Nanobody variants against the bacterial enamine deaminase RidA

Target, RidA: MTNKIIRRNPNAVPAPVGEYSHVTVIPANSTLYTFSGQIGIDSSGTIPKTHRQQVEYTFANMRRVLDAEGLTAENVIKVNIWSVEEIDWEHFDAIWHDFFPENPSMTIVYVTALGLPELSIEIDLLAAKPQN

Starting nanobody (both chains numbered sequentially): QWQLVESGGGLVQAGGSLRLSCTASGFTDRIYRMGWYRQTAGNEREWVAFISSSGRPIYADSVKGRFTISRDNAKNTVYLQMNSLKPEDTAVYYCAARSRREVELSWGQGTPVTVSS

All structures and outcomes here are computed predictions, and none has been tested experimentally.

The first variant combines Y32S in CDR1 with S54H in CDR2. The binder's Tyr32 grazes target Val17, Gly18, Glu19 and Asp93, while its Ser54 hydrogen-bonds to Glu19. If I had to sum up the prediction in a word, it'd be worse. No reliable bound arrangement emerges. Losing the ring or the hydrogen bond could be responsible, and the starting design remains the current lead.

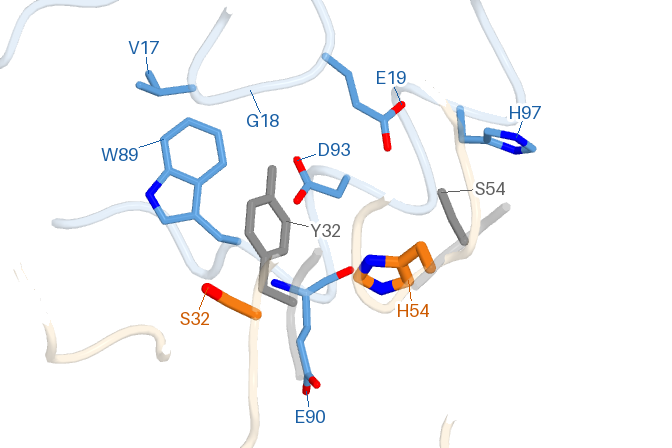
S54H and Y32S, with old side chains gray, new ones orange and target residues, including Glu19 and Asp93, blue. Throughout, dashed lines are the polar contacts of just the one model drawn; the text goes by what most predictions agree on, which may be fewer bonds.

Next is I58P, at a CDR2 isoleucine that rests against target Pro16. For this variant, predicted affinity falls relative to the current lead. The binder can't be placed with confidence. Proline probably gives up some hydrophobic contact, and its constrained backbone may distort the strand.

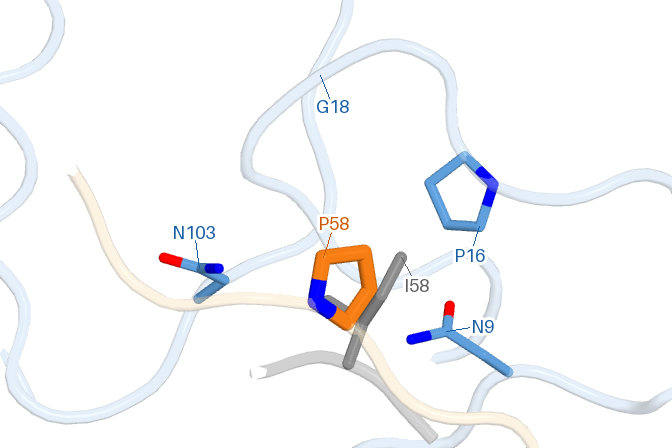
I58P with target Asn9, Pro16, Gly18 and Asn103.

Y32W enlarges the binder ring that skims target Val17 through Glu19 and Asp93. Relative to the current lead, it seems to leave predicted complex formation unaffected, so it isn't kept. Tryptophan lies against target Gly18 and hydrogen-bonds to Asp93, which suggests that another aromatic fits here without adding much.

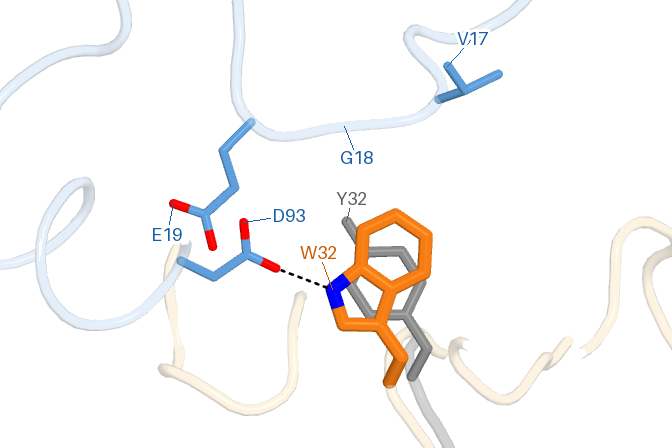
Y32W with target Val17, Gly18, Glu19 and Asp93.

Y32I, S53L, R100P and R101G come together. Besides Tyr32's light contacts, this involves CDR3's Arg100, which lies against target Trp89 and forms a salt bridge with Asp93. Binder Ser53 and Arg101 have no consistent partner. This binder is predicted to underperform the current lead. Its placement is uncertain. I suspect the loss of Arg100's charge pairing, though these replacements can't be separated.

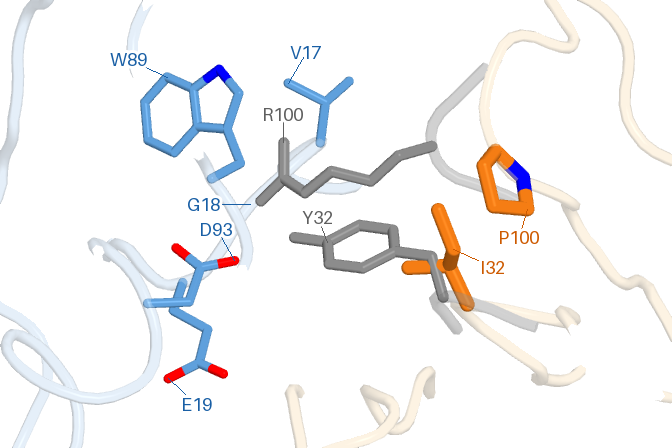
R100P and Y32I with target residues including Gly18, Trp89 and Asp93.

R30P and S54Y replace a CDR1 arginine paired with target Glu90 and the serine bonded to target Glu19. The predicted call: better, and this becomes the current lead. Pro30 only brushes Glu90, and binder Arg56 stops leaning on Glu19. Tyr54, however, lies across target Asp93, Ala94 and His97, hydrogen-bonding to Glu90's backbone and, through its own backbone, to His97. A broad ring covering that helix is the likely benefit, although proline may also stiffen CDR1.

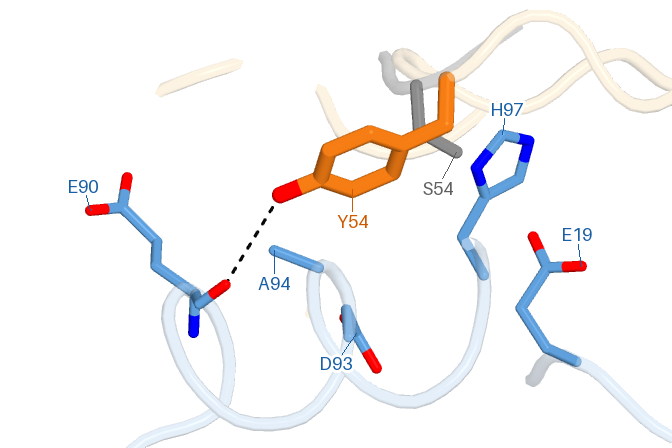
S54Y with target Glu19, Glu90, Asp93, Ala94 and His97.

R33H and R56L exchange two binder arginines. Arg33 in CDR1 sits against target Gly18. Arg56 in CDR2 contacts target His97 and Asn103, hydrogen-bonding to the latter and to the backbones of His97, Phe100 and Pro101. In a word, the prediction is neutral, and neither is kept. His33 meets target Val17, and Leu56 retains contact with His97. Binder Tyr54 loses its bond to His97, but Tyr32 and Arg98 gain packing against target Glu19 and Val17, respectively, perhaps offsetting the lost hydrogen bonds.

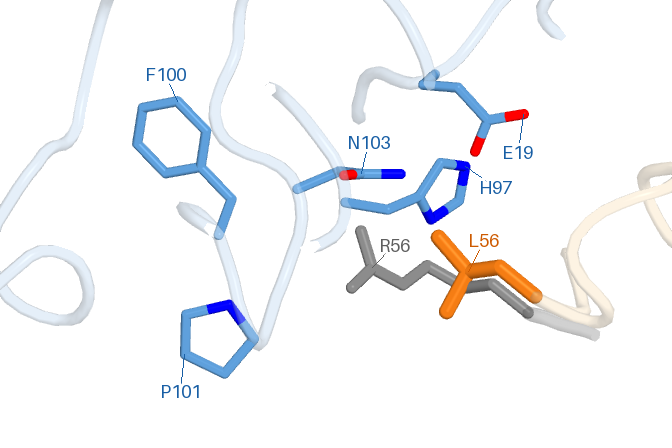
R56L with target Glu19, His97, Phe100, Pro101 and Asn103.

R56L returns alongside Y32E, R33Q and Y59R. This changes the same two arginines, the lightly engaged Tyr32, and CDR2's Tyr59, which just reaches target Asn9. Predicted affinity falls sharply against the current lead. There is no dependable complex to inspect, but glutamate at binder position 32 could be repelled by target Glu19 and Asp93.

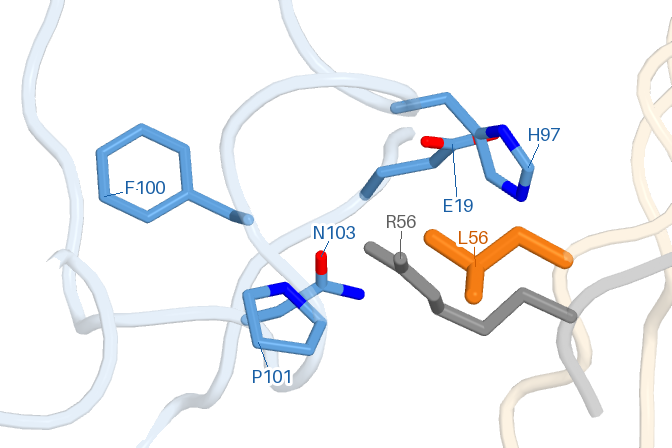
This variant's R56L, with target residues including His97 and Asn103.

Another variant carries R56D, Y59N, R101H and V103L. Binder Arg56 holds its hydrogen-bond network, Tyr59 and Arg101 graze target Asn9 and Glu86, respectively, and Val103 makes no lasting contact. The set seems to strongly disfavor predicted complex formation relative to the current lead. The geometry is unresolved. Aspartate may contribute, since it cannot donate arginine's hydrogen bonds and brings negative charge near target Glu19.

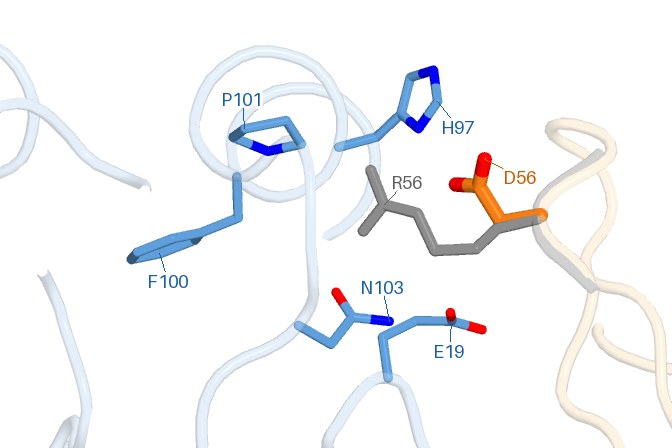
R56D with target Glu19, His97, Phe100, Pro101 and Asn103.

S52Y and R100F put rings in place of CDR2's Ser52, which hydrogen-bonds to target Glu19, and Arg100, the partner of target Trp89 and Asp93. This binder is expected to underperform the current lead by a wide margin. No convincing binding mode appears. Tyrosine may be too large for the serine's space, and phenylalanine cannot form the salt bridge.

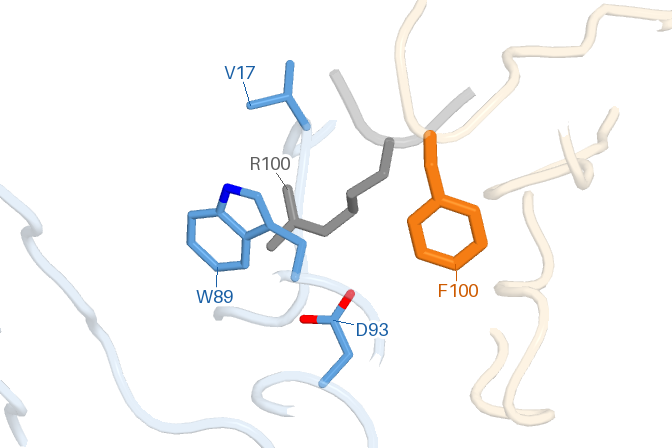
R100F, overlaid on the earlier design's pose, with target Val17, Trp89 and Asp93.

Y59R and R98K alter the tyrosine beside target Asn9 and a CDR3 arginine that hydrogen-bonds to target Val17's backbone. The computed call: worse. With no trustworthy complex, the cause is unclear. Lysine keeps the charge but may lack the necessary reach, or Y59R may be the problem.

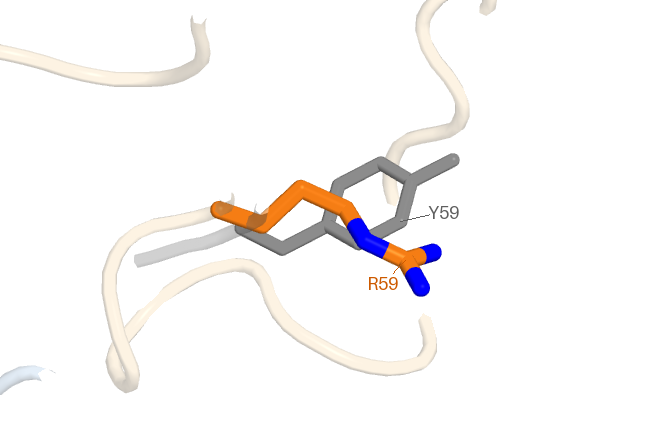
Y59R, with no target residue near enough to draw.

R33M changes only the CDR1 arginine lying against target Gly18. If I had to sum up this prediction, it'd be far better, making it the current lead. Met33 itself only skims target Pro16, Val17 and Gly18. However, binder Tyr32 now settles against Gly18 and Asp93, and binder Ser52 against Glu19. My reading is that a slimmer, uncharged side chain suits this largely nonpolar stretch of loop and lets its neighbors sit closer.

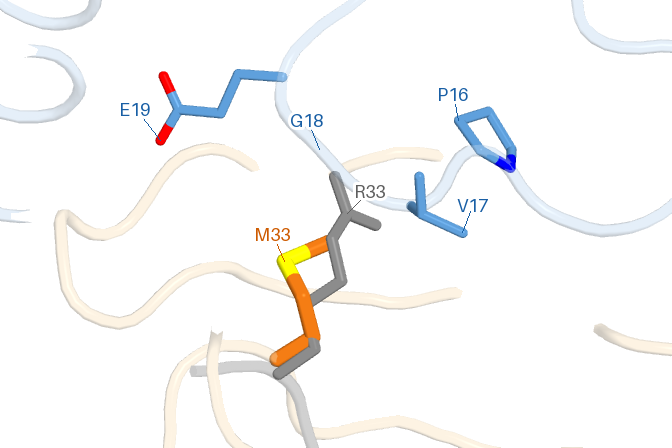
R33M with target Pro16, Val17, Gly18 and Glu19.

S53R lengthens a CDR2 serine that has no regular target partner. Predicted affinity stays level with the current lead, which is retained. The arginine only just reaches target Glu90, apparently too loosely for the opposite charges to help.

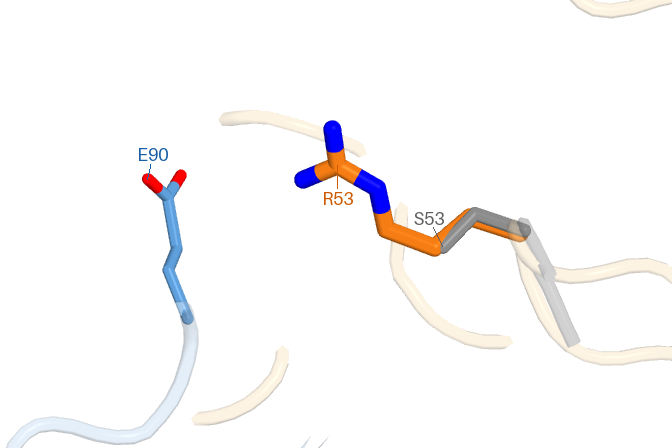
S53R with target Glu90.

Y32V and S52L replace the binder tyrosine now seated on target Gly18 and Asp93 and the serine bonded to target Glu19. Relative to the current lead, the pair seems to heavily disfavor the modelled complex. The binder finds no well-defined position. Valine lacks the ring's surface, and leucine puts nonpolar bulk beside a carboxylate, so either could be responsible.

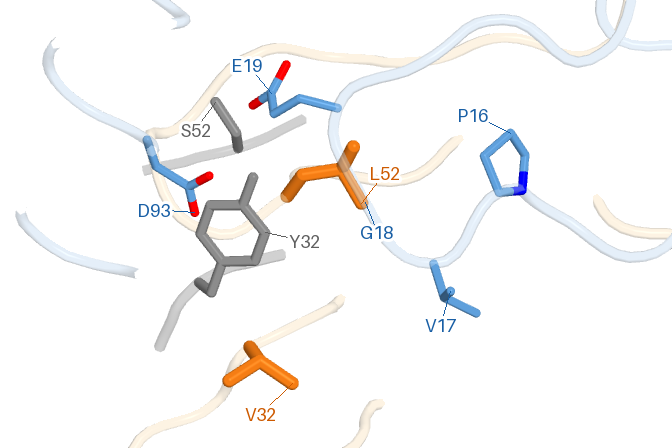
S52L and Y32V with target residues including Gly18, Glu19 and Asp93.

R101K swaps a CDR3 arginine that brushes target Trp89. This binder is predicted to match the current lead and isn't adopted. Lysine makes no persistent contact, suggesting that the position contributes little directly.

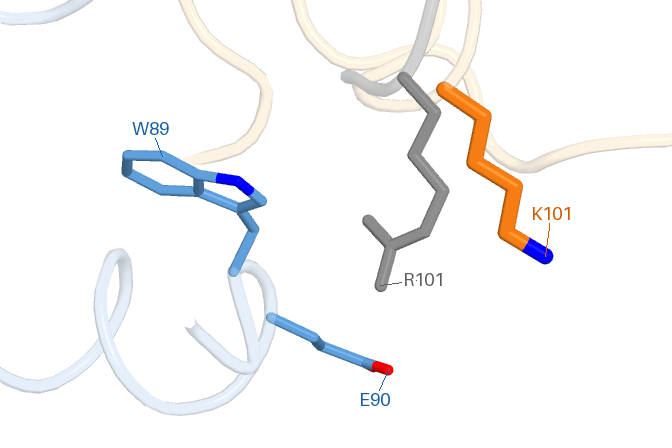
R101K with target Trp89 and Glu90.

S53R is now paired with R98F. Binder Ser53 is unengaged, while Arg98 lies against target Val17 and bonds to its backbone. The predicted call: no real difference, so the current lead stands. Arg53 finds no stable partner, Phe98 keeps the Val17 packing, and binder Met33 gains contact with target Gly18. Binder Tyr54 and framework Asp61 lose hydrogen bonds to the backbones of target Glu90 and Asn9, respectively. Gains and losses plausibly cancel.

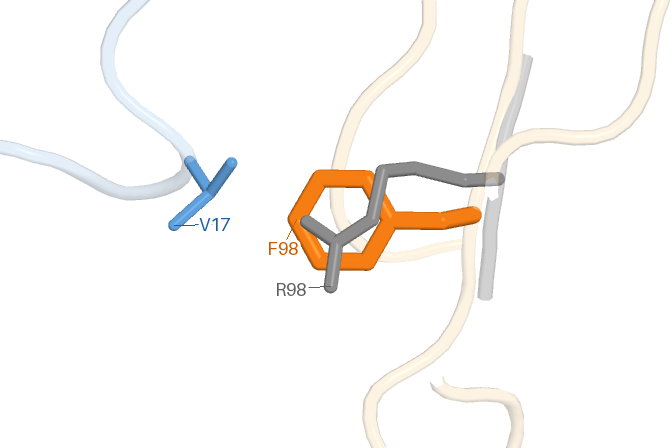
R98F with target Val17.

M33G removes the binder side chain that skims target Pro16 through Gly18. My one-word summary of the prediction is worse. Glycine has no lasting contact, and binder Tyr32 and Phe50 lose their packing against target Asp93 and Ala15, respectively. Methionine therefore seems to support its neighbors, and simply removing arginine's charge doesn't look sufficient.

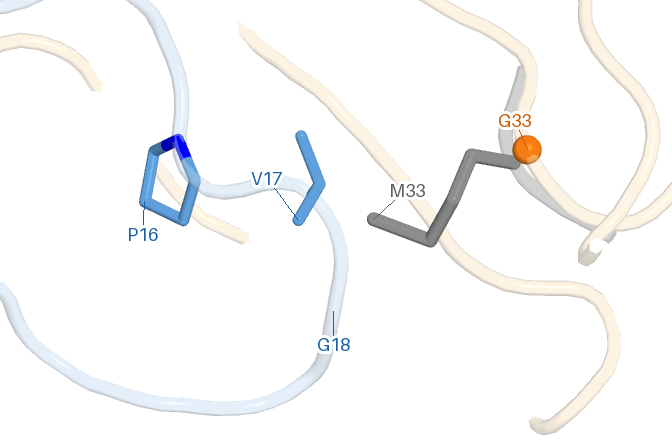
M33G with target Pro16, Val17 and Gly18.

M33T, S53R, Y54R and R101K change the methionine beside the target loop, the free serine, the tyrosine covering the target helix and the arginine grazing target Trp89. Expected affinity drops far below the current lead's. Arg53 forms a salt bridge with target Glu90. Arg54 keeps the bond to Glu90's backbone and contact with Ala94 and His97, but not Asp93. Thr33 is disengaged, Lys101 brushes target Glu86, and framework Asp61 and Ser62 lose hydrogen bonds to target Asn9 and Asn11. Poorer packing at positions 33 and 54 probably outweighs the new charge pair.

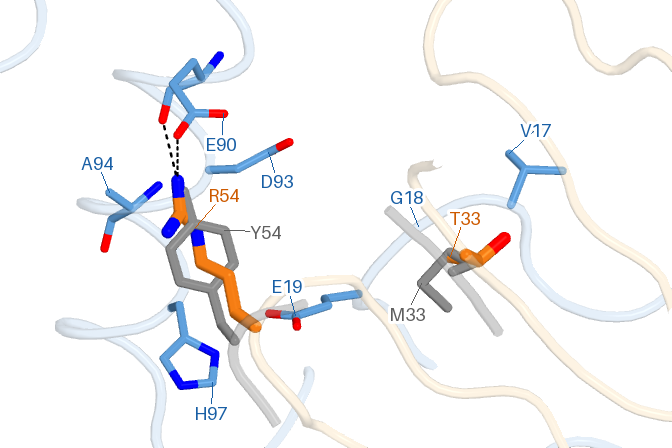
Y54R and M33T with target residues including Gly18, Glu90, Asp93 and His97.

S53R, R98F, R101K and E102T come as a set. Of the old binder residues, Arg98 holds target Val17, Arg101 grazes target Trp89, and Ser53 and Glu102 lack regular partners. Relative to the current lead, the set seems to favor predicted complex formation, and it is kept. Arg53 forms a salt bridge with target Glu90 and Phe98 rests on Val17, while Lys101 and Thr102 stay unengaged. Binder Pro30 gains packing against Glu90, and Met33 against Val17 and Gly18. In exchange, binder Trp47 and Arg56 lose packing with target Pro16 and Asn103, respectively, and Asp61 loses a backbone bond to target Asn9. Only E102T is previously untried, and removing a negative charge could help against this acidic surface, but it is never tested alone.

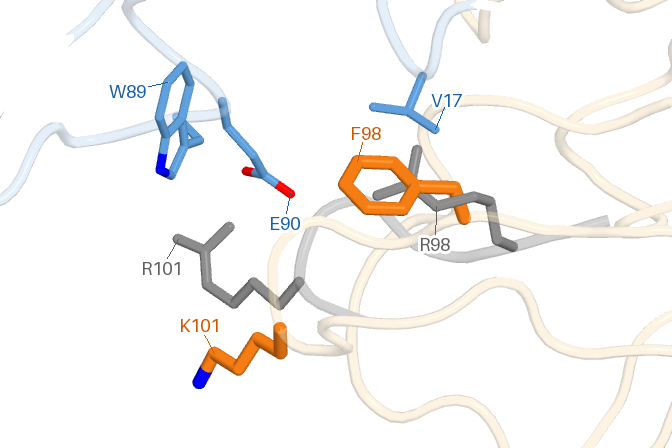
R98F and R101K with target Val17, Trp89 and Glu90.

That variant is the best overall and is predicted to bind far better than the start. It carries R30P, R33M, S53R, S54Y, R98F, R101K and E102T.

Final nanobody: QWQLVESGGGLVQAGGSLRLSCTASGFTDPIYMMGWYRQTAGNEREWVAFISRYGRPIYADSVKGRFTISRDNAKNTVYLQMNSLKPEDTAVYYCAAFSRKTVELSWGQGTPVTVSS

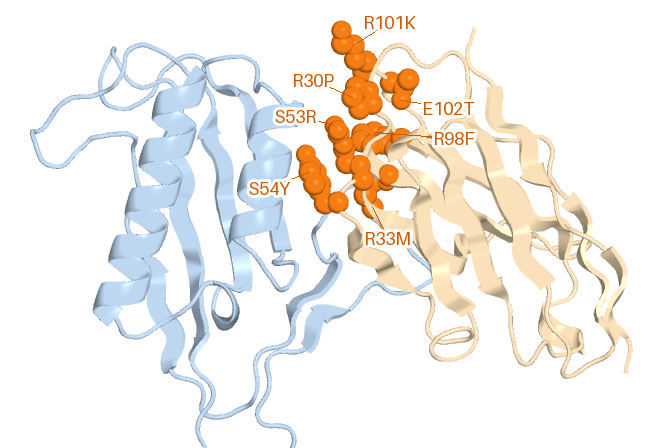
The whole final complex, with the target pale blue, the binder pale orange and side chains that differ from the start as orange spheres.

Against RidA's loop from Ala15 to Gly18, the predictions favor nonpolar and aromatic binder side chains: Trp47, Phe50, Ile58, a ring at position 32 and especially Met33, the only single replacement that improves the prediction. Binder position 98 can meet target Val17 with either arginine or phenylalanine. Target Glu19 appears to suit a small hydrogen-bond donor at binder position 52, with Arg56 nearby, although leucine there is tolerated in one combination. On the target helix, the favored design lays Tyr54 across Asp93, Ala94 and His97, pairs Arg100 with Asp93 beside Trp89, and pairs Arg53 with Glu90.

The predictions argue directly against glycine at binder position 33 and proline at 58. With less certainty, because the replacements come in groups, they also discourage losing the rings at 32, 54 or 59, adding bulk at 52, removing Arg100, and placing acidic side chains near the target's Glu19 and Asp93.